Mutating a nanobody against a DUF1033 domain-containing protein

The target is the DUF1033 domain-containing protein from Granulicatella balaenopterae.

Target sequence: MFQVKVMRGYSEPWWFFEDWQEDVINSQSYQGLATAKIAFNQLKEEYKVQFDHMKAKNNYCIAFWNDNDIEFCEECDDDVQIFTGILIVDQNNQLVIEKEVGEKSVKES

Starting nanobody, numbered sequentially along the chain: QVQLQESGGGLVQAGGSLRLSCAVSGITVSSAIMYWYRQAPGKQRELVAIIFLSGFILYADSAKGRFTISRDNTKNTVYLQMDNLKPEDTAVYYCNALYKLRNYWGQGTQVTVSS

The predicted pose of the binder on its target:
């Protein structure tokens, strides 16, 4: 069971602060990783058109933003950049990280 | 101002068909990712189908081969054609739009499949 999540908040999706799940605005469950990857890639291509900026931490953890998407944060006493994030997590809410070709079994054992 | 209204639910015999409609106002359906969900009593809400902005479609395993999502941009409506219905398909079916990072939900339409 894998989930593709969309997050919106004051930070990129890869920080995983203690209450990070409160920033999740959409979550979709998939039985298989292959289907989750297809859905993630569709969201990625759609958001690339909708947002001016994109930054990826991993293949399946990406932040998007527009410079004008700013919100006053009372706790910060300042304006903050709003980020939209997409990610794939497993059933334990652990980020799915796909190793590049050539990875050795040493890391996996 | 964004509104989603489902219709087309009802009581149907096992093996029958229903077509659900989700009429959308306040946004253009082609500008949103459109979802069908369902929720049976005592169960978690589950995905049925997605149609992305591009028109790319995904189905949940339970829906593949029996259900068809479609989008009519002229009528600003999303459909779910449900064929070969089973008692296990009994649920409230919800239309959902993800538009500019906001979720909009309809009130749902009841589908009841009798054996």
């Amino acid at each position: 069971m894998f989930q593709v999540k969309v997050m919106r908040g004051y930070s990129e999706p890869w920080w995983f602060f203690e209450d990070w799940q409160e920033d999740v605005i959409n979550s979709q469950s998939y039985q298989g990783l292959a289907t989750a990857k297809i859905a993630f890639n569709q969201l990625k291509e759609e958001y690339k058109v909708q947002f001016d900026h994109m930054k990826a931490k991993n293949n399946y953890c990406i932040a998007f933003w527009n410079d004008n998407d700013i919100e006053f944060c009372e706790e910060c006493d300042d304006d903050v950049q709003i980020f939209t994030g997409i990610l794939i997590v497993d059933q334990n809410n652990q980020l799915v990280i796909e190793k590049e070709v050539g990875e050795k079994s040493v890391k996996e054992s | 101002q964004v509104q989603l209204q489902e219709s087309g639910g009802g009581l149907v015999q096992a093996g029958g068909s229903l077509r659900l409609s989700c009429a959308v106002s306040g946004i253009t359906v082609s500008s949103a990712i459109m979802y069908w969900y369902r929720q049976a009593p005592g169960k978690q809400r589950e995905l049925v189908a997605i149609i992305f902005l591009s028109g790319f479609i995904l189905y949940a395993d339970s829906a593949k081969g029996r259900f068809t999502i479609s989008r009519d941009n002229t009528k600003n409506t999303v459909y779910l054609q449900m064929d070969n219905l089973k008692p296990e398909d009994t649920a409230v079916y919800y239309c959902n739009a993800l538009y500019k990072l906001r979720n909009y939900w309809g009130q749902g339409t009841q589908v009841t499949v009798s054996s």

All structures and binding outcomes here are inferred by computation, not observed in experiments.

Step 1 makes F52R in CDR2 of the starting nanobody, our first template (the best design so far). The template has no reliable placement on the target, so the partners of F52 are unknown. The mutant comes out behind in the prediction. It cannot be placed either, leaving no contacts to explain why.

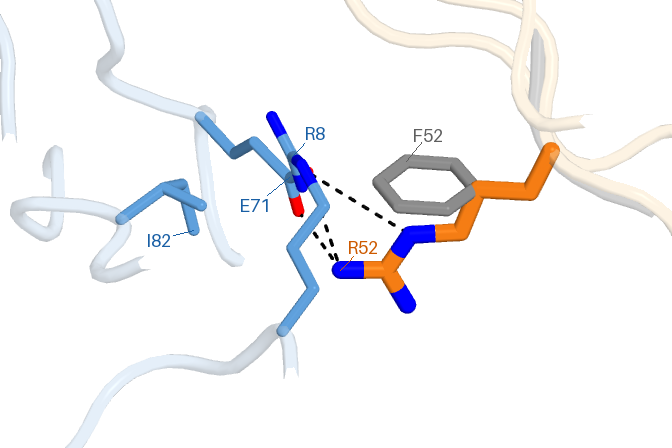
F52R near target R8, E71 and I82, with the old binder overlaid on the new pose, the old side chain gray, the new one orange and target residues blue. Dashes in these pictures mark polar contacts in a single prediction; only those that persist from model to model count as bonds in the text.

Step 2, L53K+L98N, makes two leucines polar, one in CDR2 and one in CDR3, neither with known contacts. Predicted affinity falls. The binding mode stays uncertain, so it is only a guess that the lost hydrophobic surface matters.

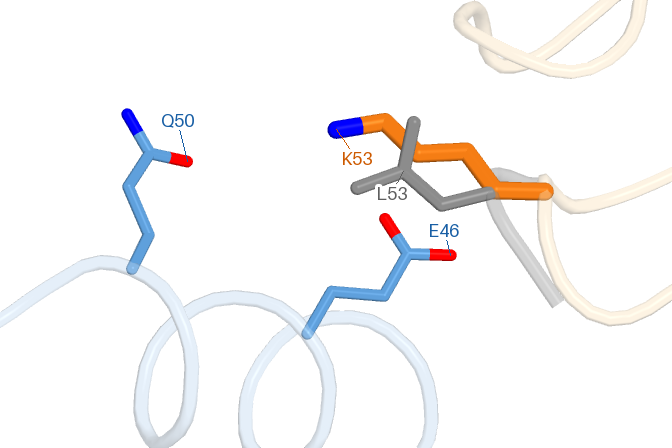
L53K beside target E46 and Q50.

Step 3, Y35F+L98R, removes a hydroxyl in CDR1 and adds a positive charge in CDR3, again at positions with no assigned partners. The pair is inferior by the score. No dependable complex emerges, and either mutation could be responsible.

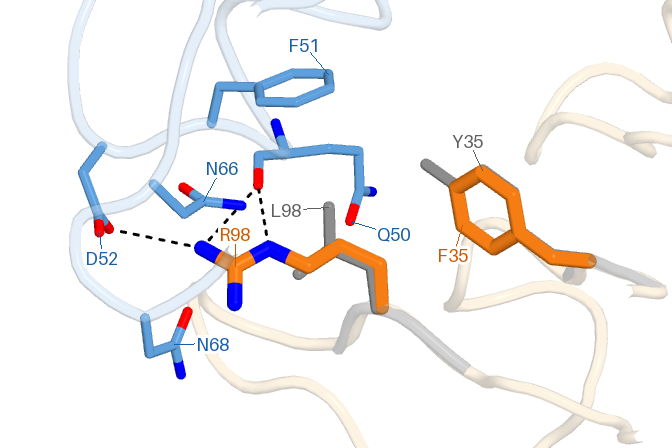
Y35F+L98R with target Q50, F51, D52, N66 and N68, the old binder overlaid on the new pose.

Step 4, L58S, trades a CDR2 leucine of unknown contacts for a small polar residue. The result is a predicted loss. The docking remains unresolved and offers no explanation, and the starting sequence is still the template.

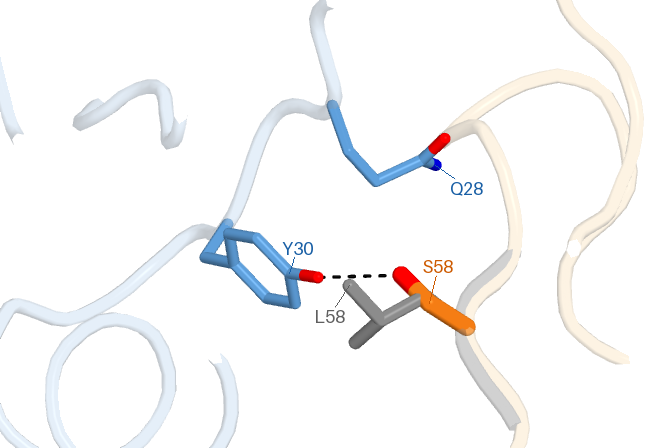
L58S near target Q28 and Y30, the old binder overlaid on the new pose.

Step 5, Y35F+L58M, revisits two positions whose partners are still undefined. Predicted affinity rises sharply, and this becomes the template. The nanobody now has a well-defined placement, with its F35 against target Q28 and its M58 among target Y30, T35, I38 and A39. Flexible methionine may fit this largely hydrophobic patch between strand and helix, and phenylalanine may be easier to bury than tyrosine. Neither mutation is tested alone, though step 3 shows that Y35F does not guarantee a gain.

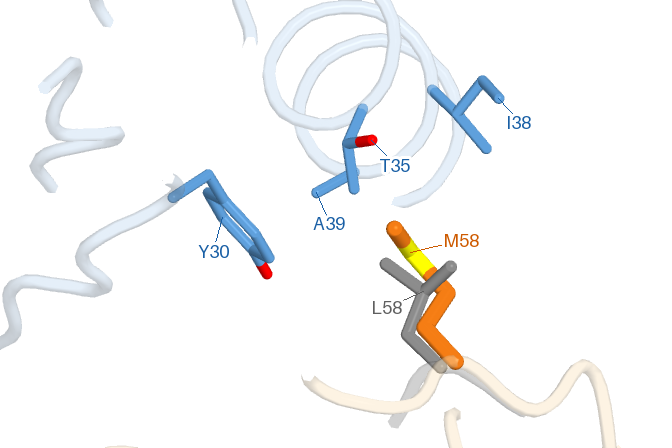
L58M among target Y30, T35, I38 and A39.

Step 6, F52I+F56L, makes two CDR2 aromatics aliphatic. In the template, F52 lies against target A39, Q42, L43 and E46, and F56 against target I38 and Q42. The variant is predicted to bind far more weakly. It can no longer be placed with confidence, perhaps because smaller, branched side chains cannot cover the target helix as broad rings do.

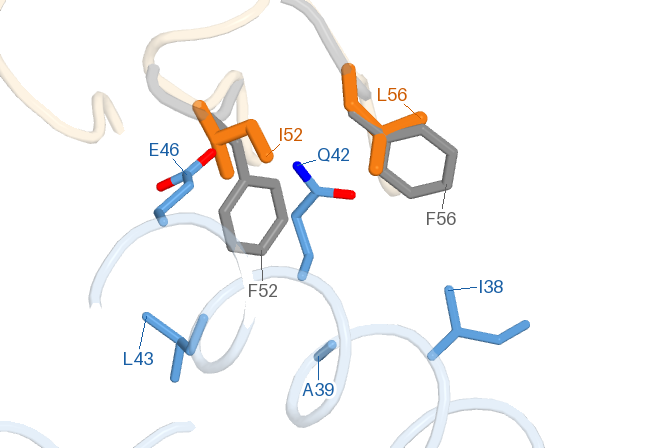
F52I+F56L overlaid on the earlier pose, with target I38, A39, Q42, L43 and E46.

Step 7 is F35M+F56W. Binder F35 rests on target Q28, and binder F56 on target I38 and Q42. A large predicted loss follows, and the binding mode becomes uncertain. Tryptophan may be too bulky at 56, or position 35 may need its ring; this pair cannot tell us which.

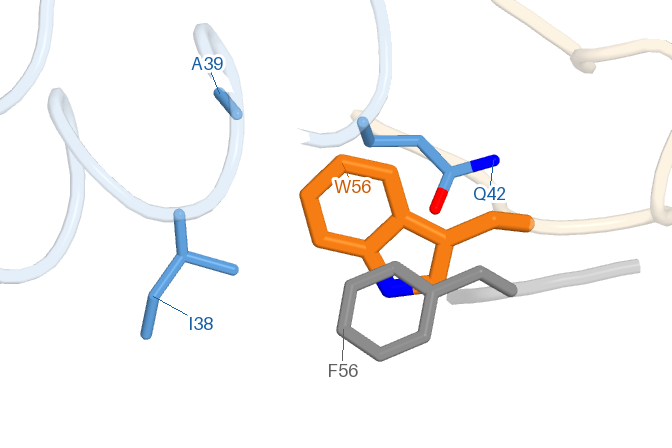
F56W beside target I38, A39 and Q42.

Step 8 is L53M+K100I. Binder L53 leans on target E46 and hydrogen-bonds to it through the backbone, while binder K100 has no consistent partner. The variant is superior by the score and becomes the template. Its M53 keeps both interactions and also reaches target Q50, which its I100 grazes. Binder S54 gains a hydrogen bond to target E46, while binder M58 loses contact with target Y30. Longer reach along the helix plausibly helps, but the credit belongs to the pair.

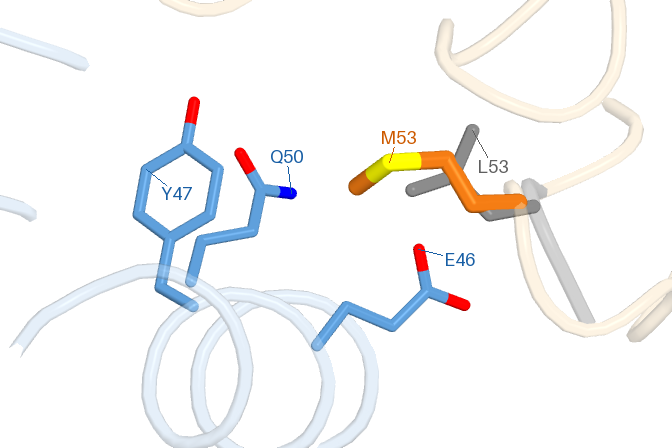
L53M with target E46, Y47 and Q50.

Step 9, F52K+L98T, changes the ring that covers target A39, Q42 and E46 and the leucine that meets target N26. It comes out far behind in the prediction, with no trustworthy placement. Lysine might seem a good partner for target E46, but any attraction probably fails to repay the packing lost at one or both positions.

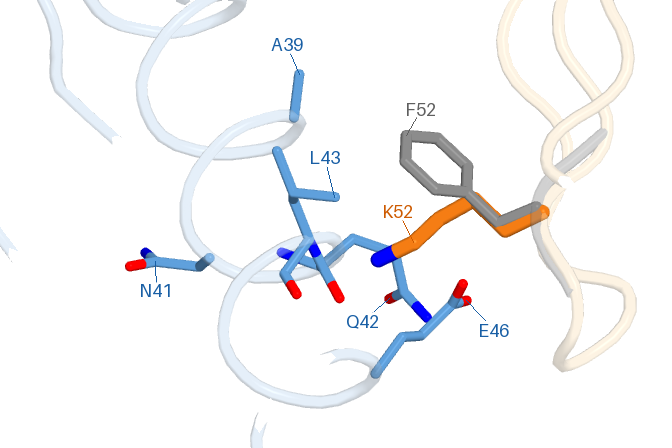
F52K overlaid on the earlier pose, with target A39, Q42, L43 and E46.

Step 10 is I100L+N103L. Binder I100 only brushes target Q50, whereas binder N103 hydrogen-bonds to target N26 and the backbone of target I25. Predicted affinity falls steeply, and the complex is no longer well defined. A leucine side chain cannot make those bonds, which is one possible cause, although the change of shape at 100 may also count.

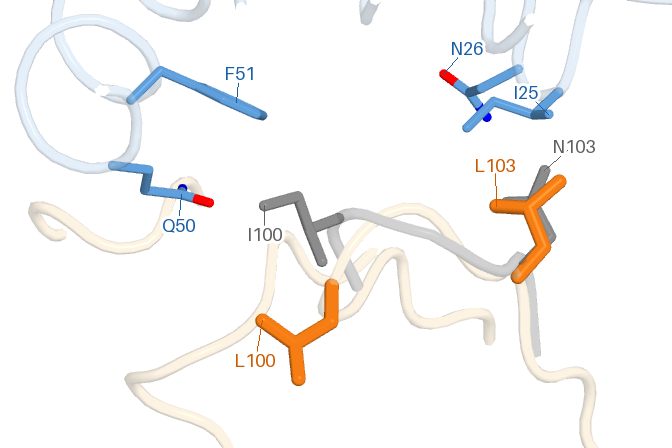
I100L+N103L with target I25, N26, Q50 and F51.

Step 11, S54L, replaces a serine that hydrogen-bonds to target Q42 and E46 through its side chain, and to E46 through its backbone. Predicted affinity is essentially unchanged, and the template keeps serine. Leucine retains the backbone bond and lies against target E46, so new packing may offset the lost hydroxyl bonds.

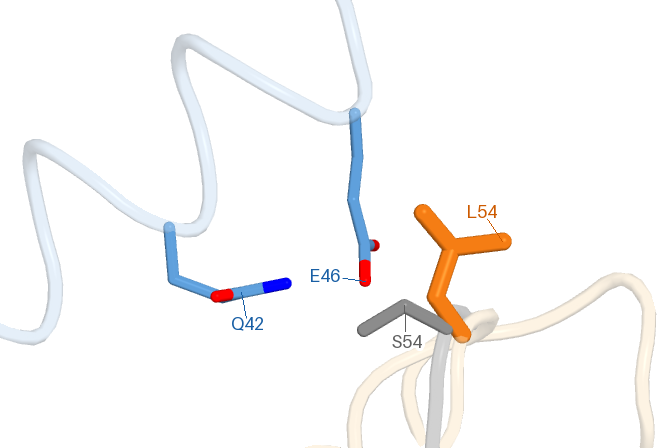
S54L beside target Q42 and E46.

Step 12 is I50S+N103T. Binder I50 lightly touches target Q28 and Y30, and binder N103 makes its hydrogen bonds to target I25 and N26. The variant comes out about level in the prediction and is not kept. Its S50 has no stable contact, its T103 sits against target I25, and its F35 gains contact with target N26. The asparagine's bonds thus appear replaceable, perhaps when new packing compensates, so their loss may not fully explain step 10.

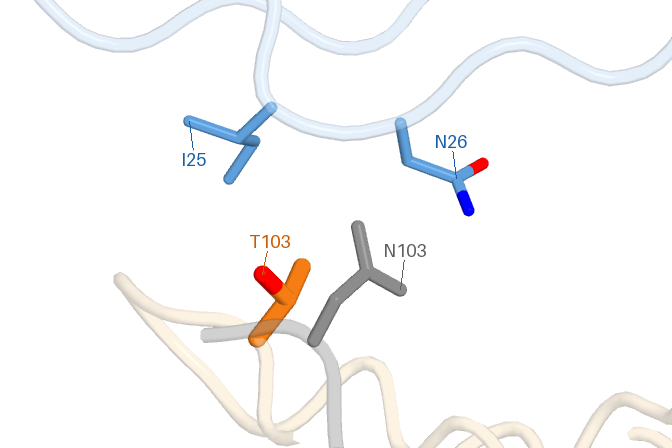
N103T beside target I25 and N26.

Step 13, I50V, trims the same isoleucine at the fringe of target Q28 and Y30. There is no clear predicted gain or loss, and the template stays. Valine still skims target Y30; binder D61 picks up target Q31, while binder M53 lets go of target Q50. Together with step 12, this suggests that position 50 contributes little.

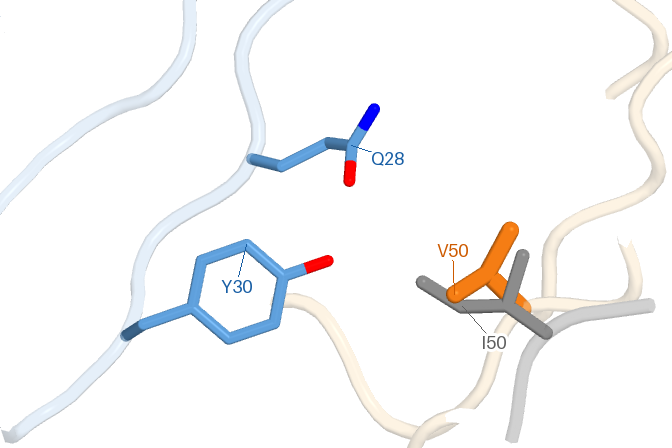
I50V near target Q28 and Y30.

Step 14, S54N+L98E, alters the serine bonded to target Q42 and E46 and the leucine resting on target N26. The variant is greatly inferior by the score and lacks a reliable placement. Position 54 has tolerated leucine, so suspicion falls on partly burying a charge at 98, but asparagine at 54 is not separately cleared.

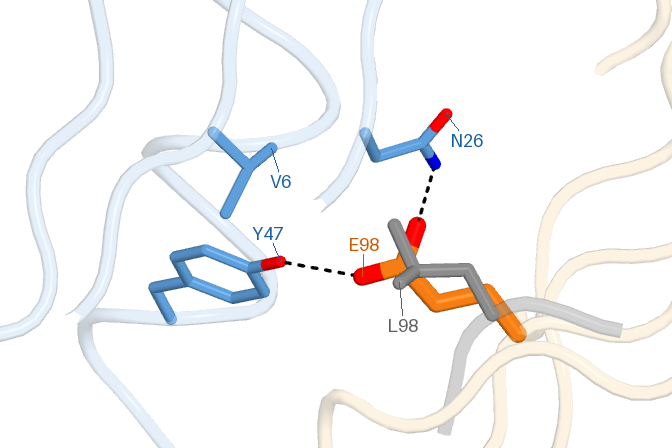
L98E with target V6, N26 and Y47.

Step 15, F56W+N103M, enlarges the ring on target I38 and Q42 and removes the amide bonded to target I25 and N26. This design is predicted to bind much more weakly, and its contacts cannot be assigned. Both variants with tryptophan at 56 fare poorly, which fits a size limit there, though each carries a second mutation.

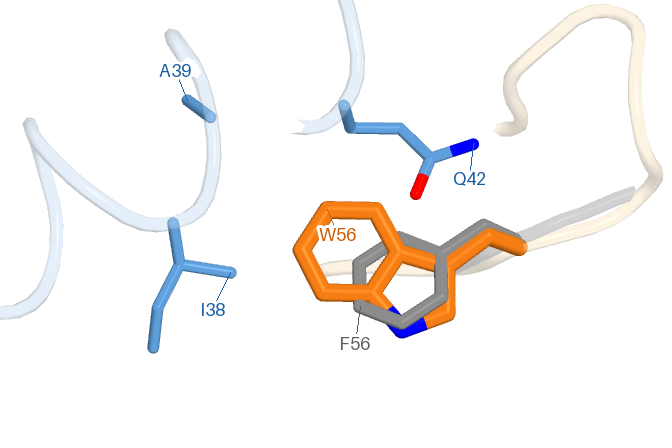
F56W overlaid on the earlier pose, with target I38, A39 and Q42.

Step 16 is F52Y+S54R. Binder F52 covers target A39, Q42 and E46, and binder S54 hydrogen-bonds to the latter two. The predicted loss is large, and no convincing complex forms. Tyrosine's hydroxyl may lack room or a bonding partner, or the long arginine may crowd the loop where it meets the helix.

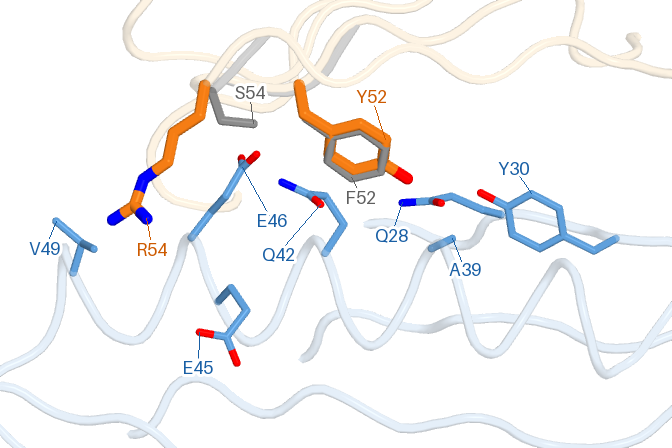
F52Y+S54R overlaid on the earlier pose, with target residues including A39, Q42, E45 and E46.

Step 17 is M53K+F56L. Binder M53 lies along target E46 and Q50, with a backbone hydrogen bond to E46, and binder F56 covers target I38 and Q42. The variant comes out far behind in the prediction, its placement unresolved. Lysine at 53 and leucine at 56 have each appeared in an earlier losing pair, suggesting, without isolating either, that this helix favors broad nonpolar cover over added positive charge.

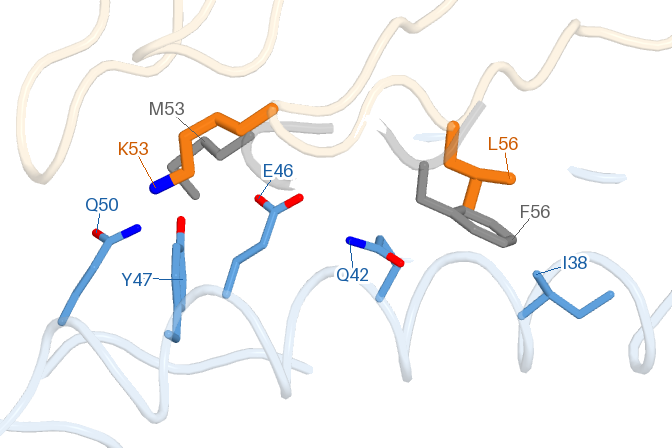
M53K+F56L with target I38, Q42, E46, Y47 and Q50.

Step 18, Y99D, puts a small acidic residue in place of a CDR3 tyrosine that has no persistent target contact. The variant is predicted to bind much more tightly and becomes the template. Its D99 only grazes target Y47, too little to explain the gain directly. Elsewhere, binder M53, L98 and N103 gain packing against target Y47, I25 and N26 respectively, while binder L101 loses target R8. The mutation may let CDR3 settle differently and seat other residues better.

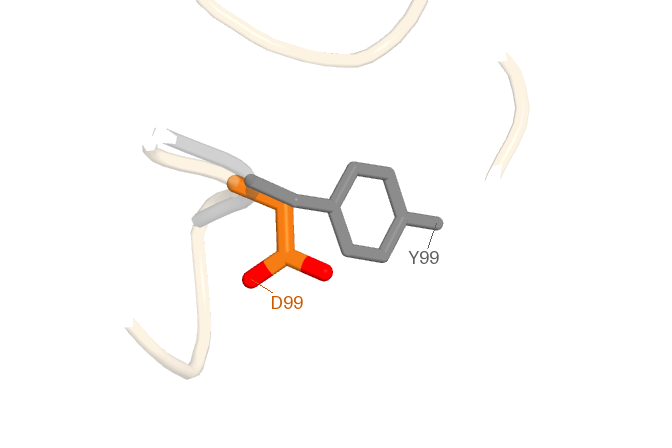
Y99D, with no target residue close enough to be drawn.

The best design overall is this template, Y35F+L53M+L58M+Y99D+K100I, which is far superior to the start by the score and has a confidently modelled interface.

Final sequence: QVQLQESGGGLVQAGGSLRLSCAVSGITVSSAIMFWYRQAPGKQRELVAIIFMSGFIMYADSAKGRFTISRDNTKNTVYLQMDNLKPEDTAVYYCNALDILRNYWGQGTQVTVSS

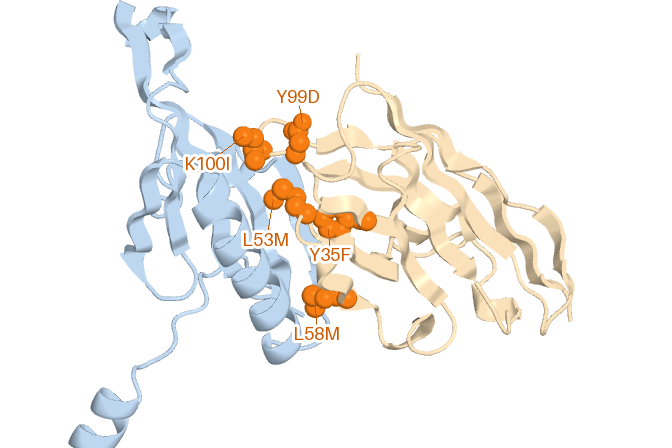
The whole final complex, with the target pale blue, the binder pale orange and side chains that differ from the start as orange spheres.

The predictions favor a binder that covers the target helix from I38 to Q50 with nonpolar CDR2 side chains. That means phenylalanine at binder 52 over target A39, Q42, L43 and E46, and at binder 56 over target I38 and Q42. Methionines flank them, binder M58 on target I38 and A39, and binder M53 on target E46, Y47 and Q50. Target E46 also anchors the backbone of binder 53 and 54 through hydrogen bonds. Serine at 54 adds side-chain bonds, though leucine does about as well.

Along the target strand, the favored binder sets F35 on target Q28 and framework L47 on target Y30. Its hydrophobic L98 meets target V6, I25 and N26, and its N103 hydrogen-bonds to the latter two, with threonine a plausible small polar substitute. Its I100 rests on target Q50 and F51. At binder 99, aspartate is strongly preferred to tyrosine, the only gain traced to a single mutation, while binder 50 tolerates smaller residues.

The predictions argue against replacing the phenylalanines at binder 52 and 56, adding positive charge at 52 to 54, making 98 polar or charged, or putting leucine or methionine at 103. Most of these warnings come from paired mutations, so they are tendencies rather than rules for each position.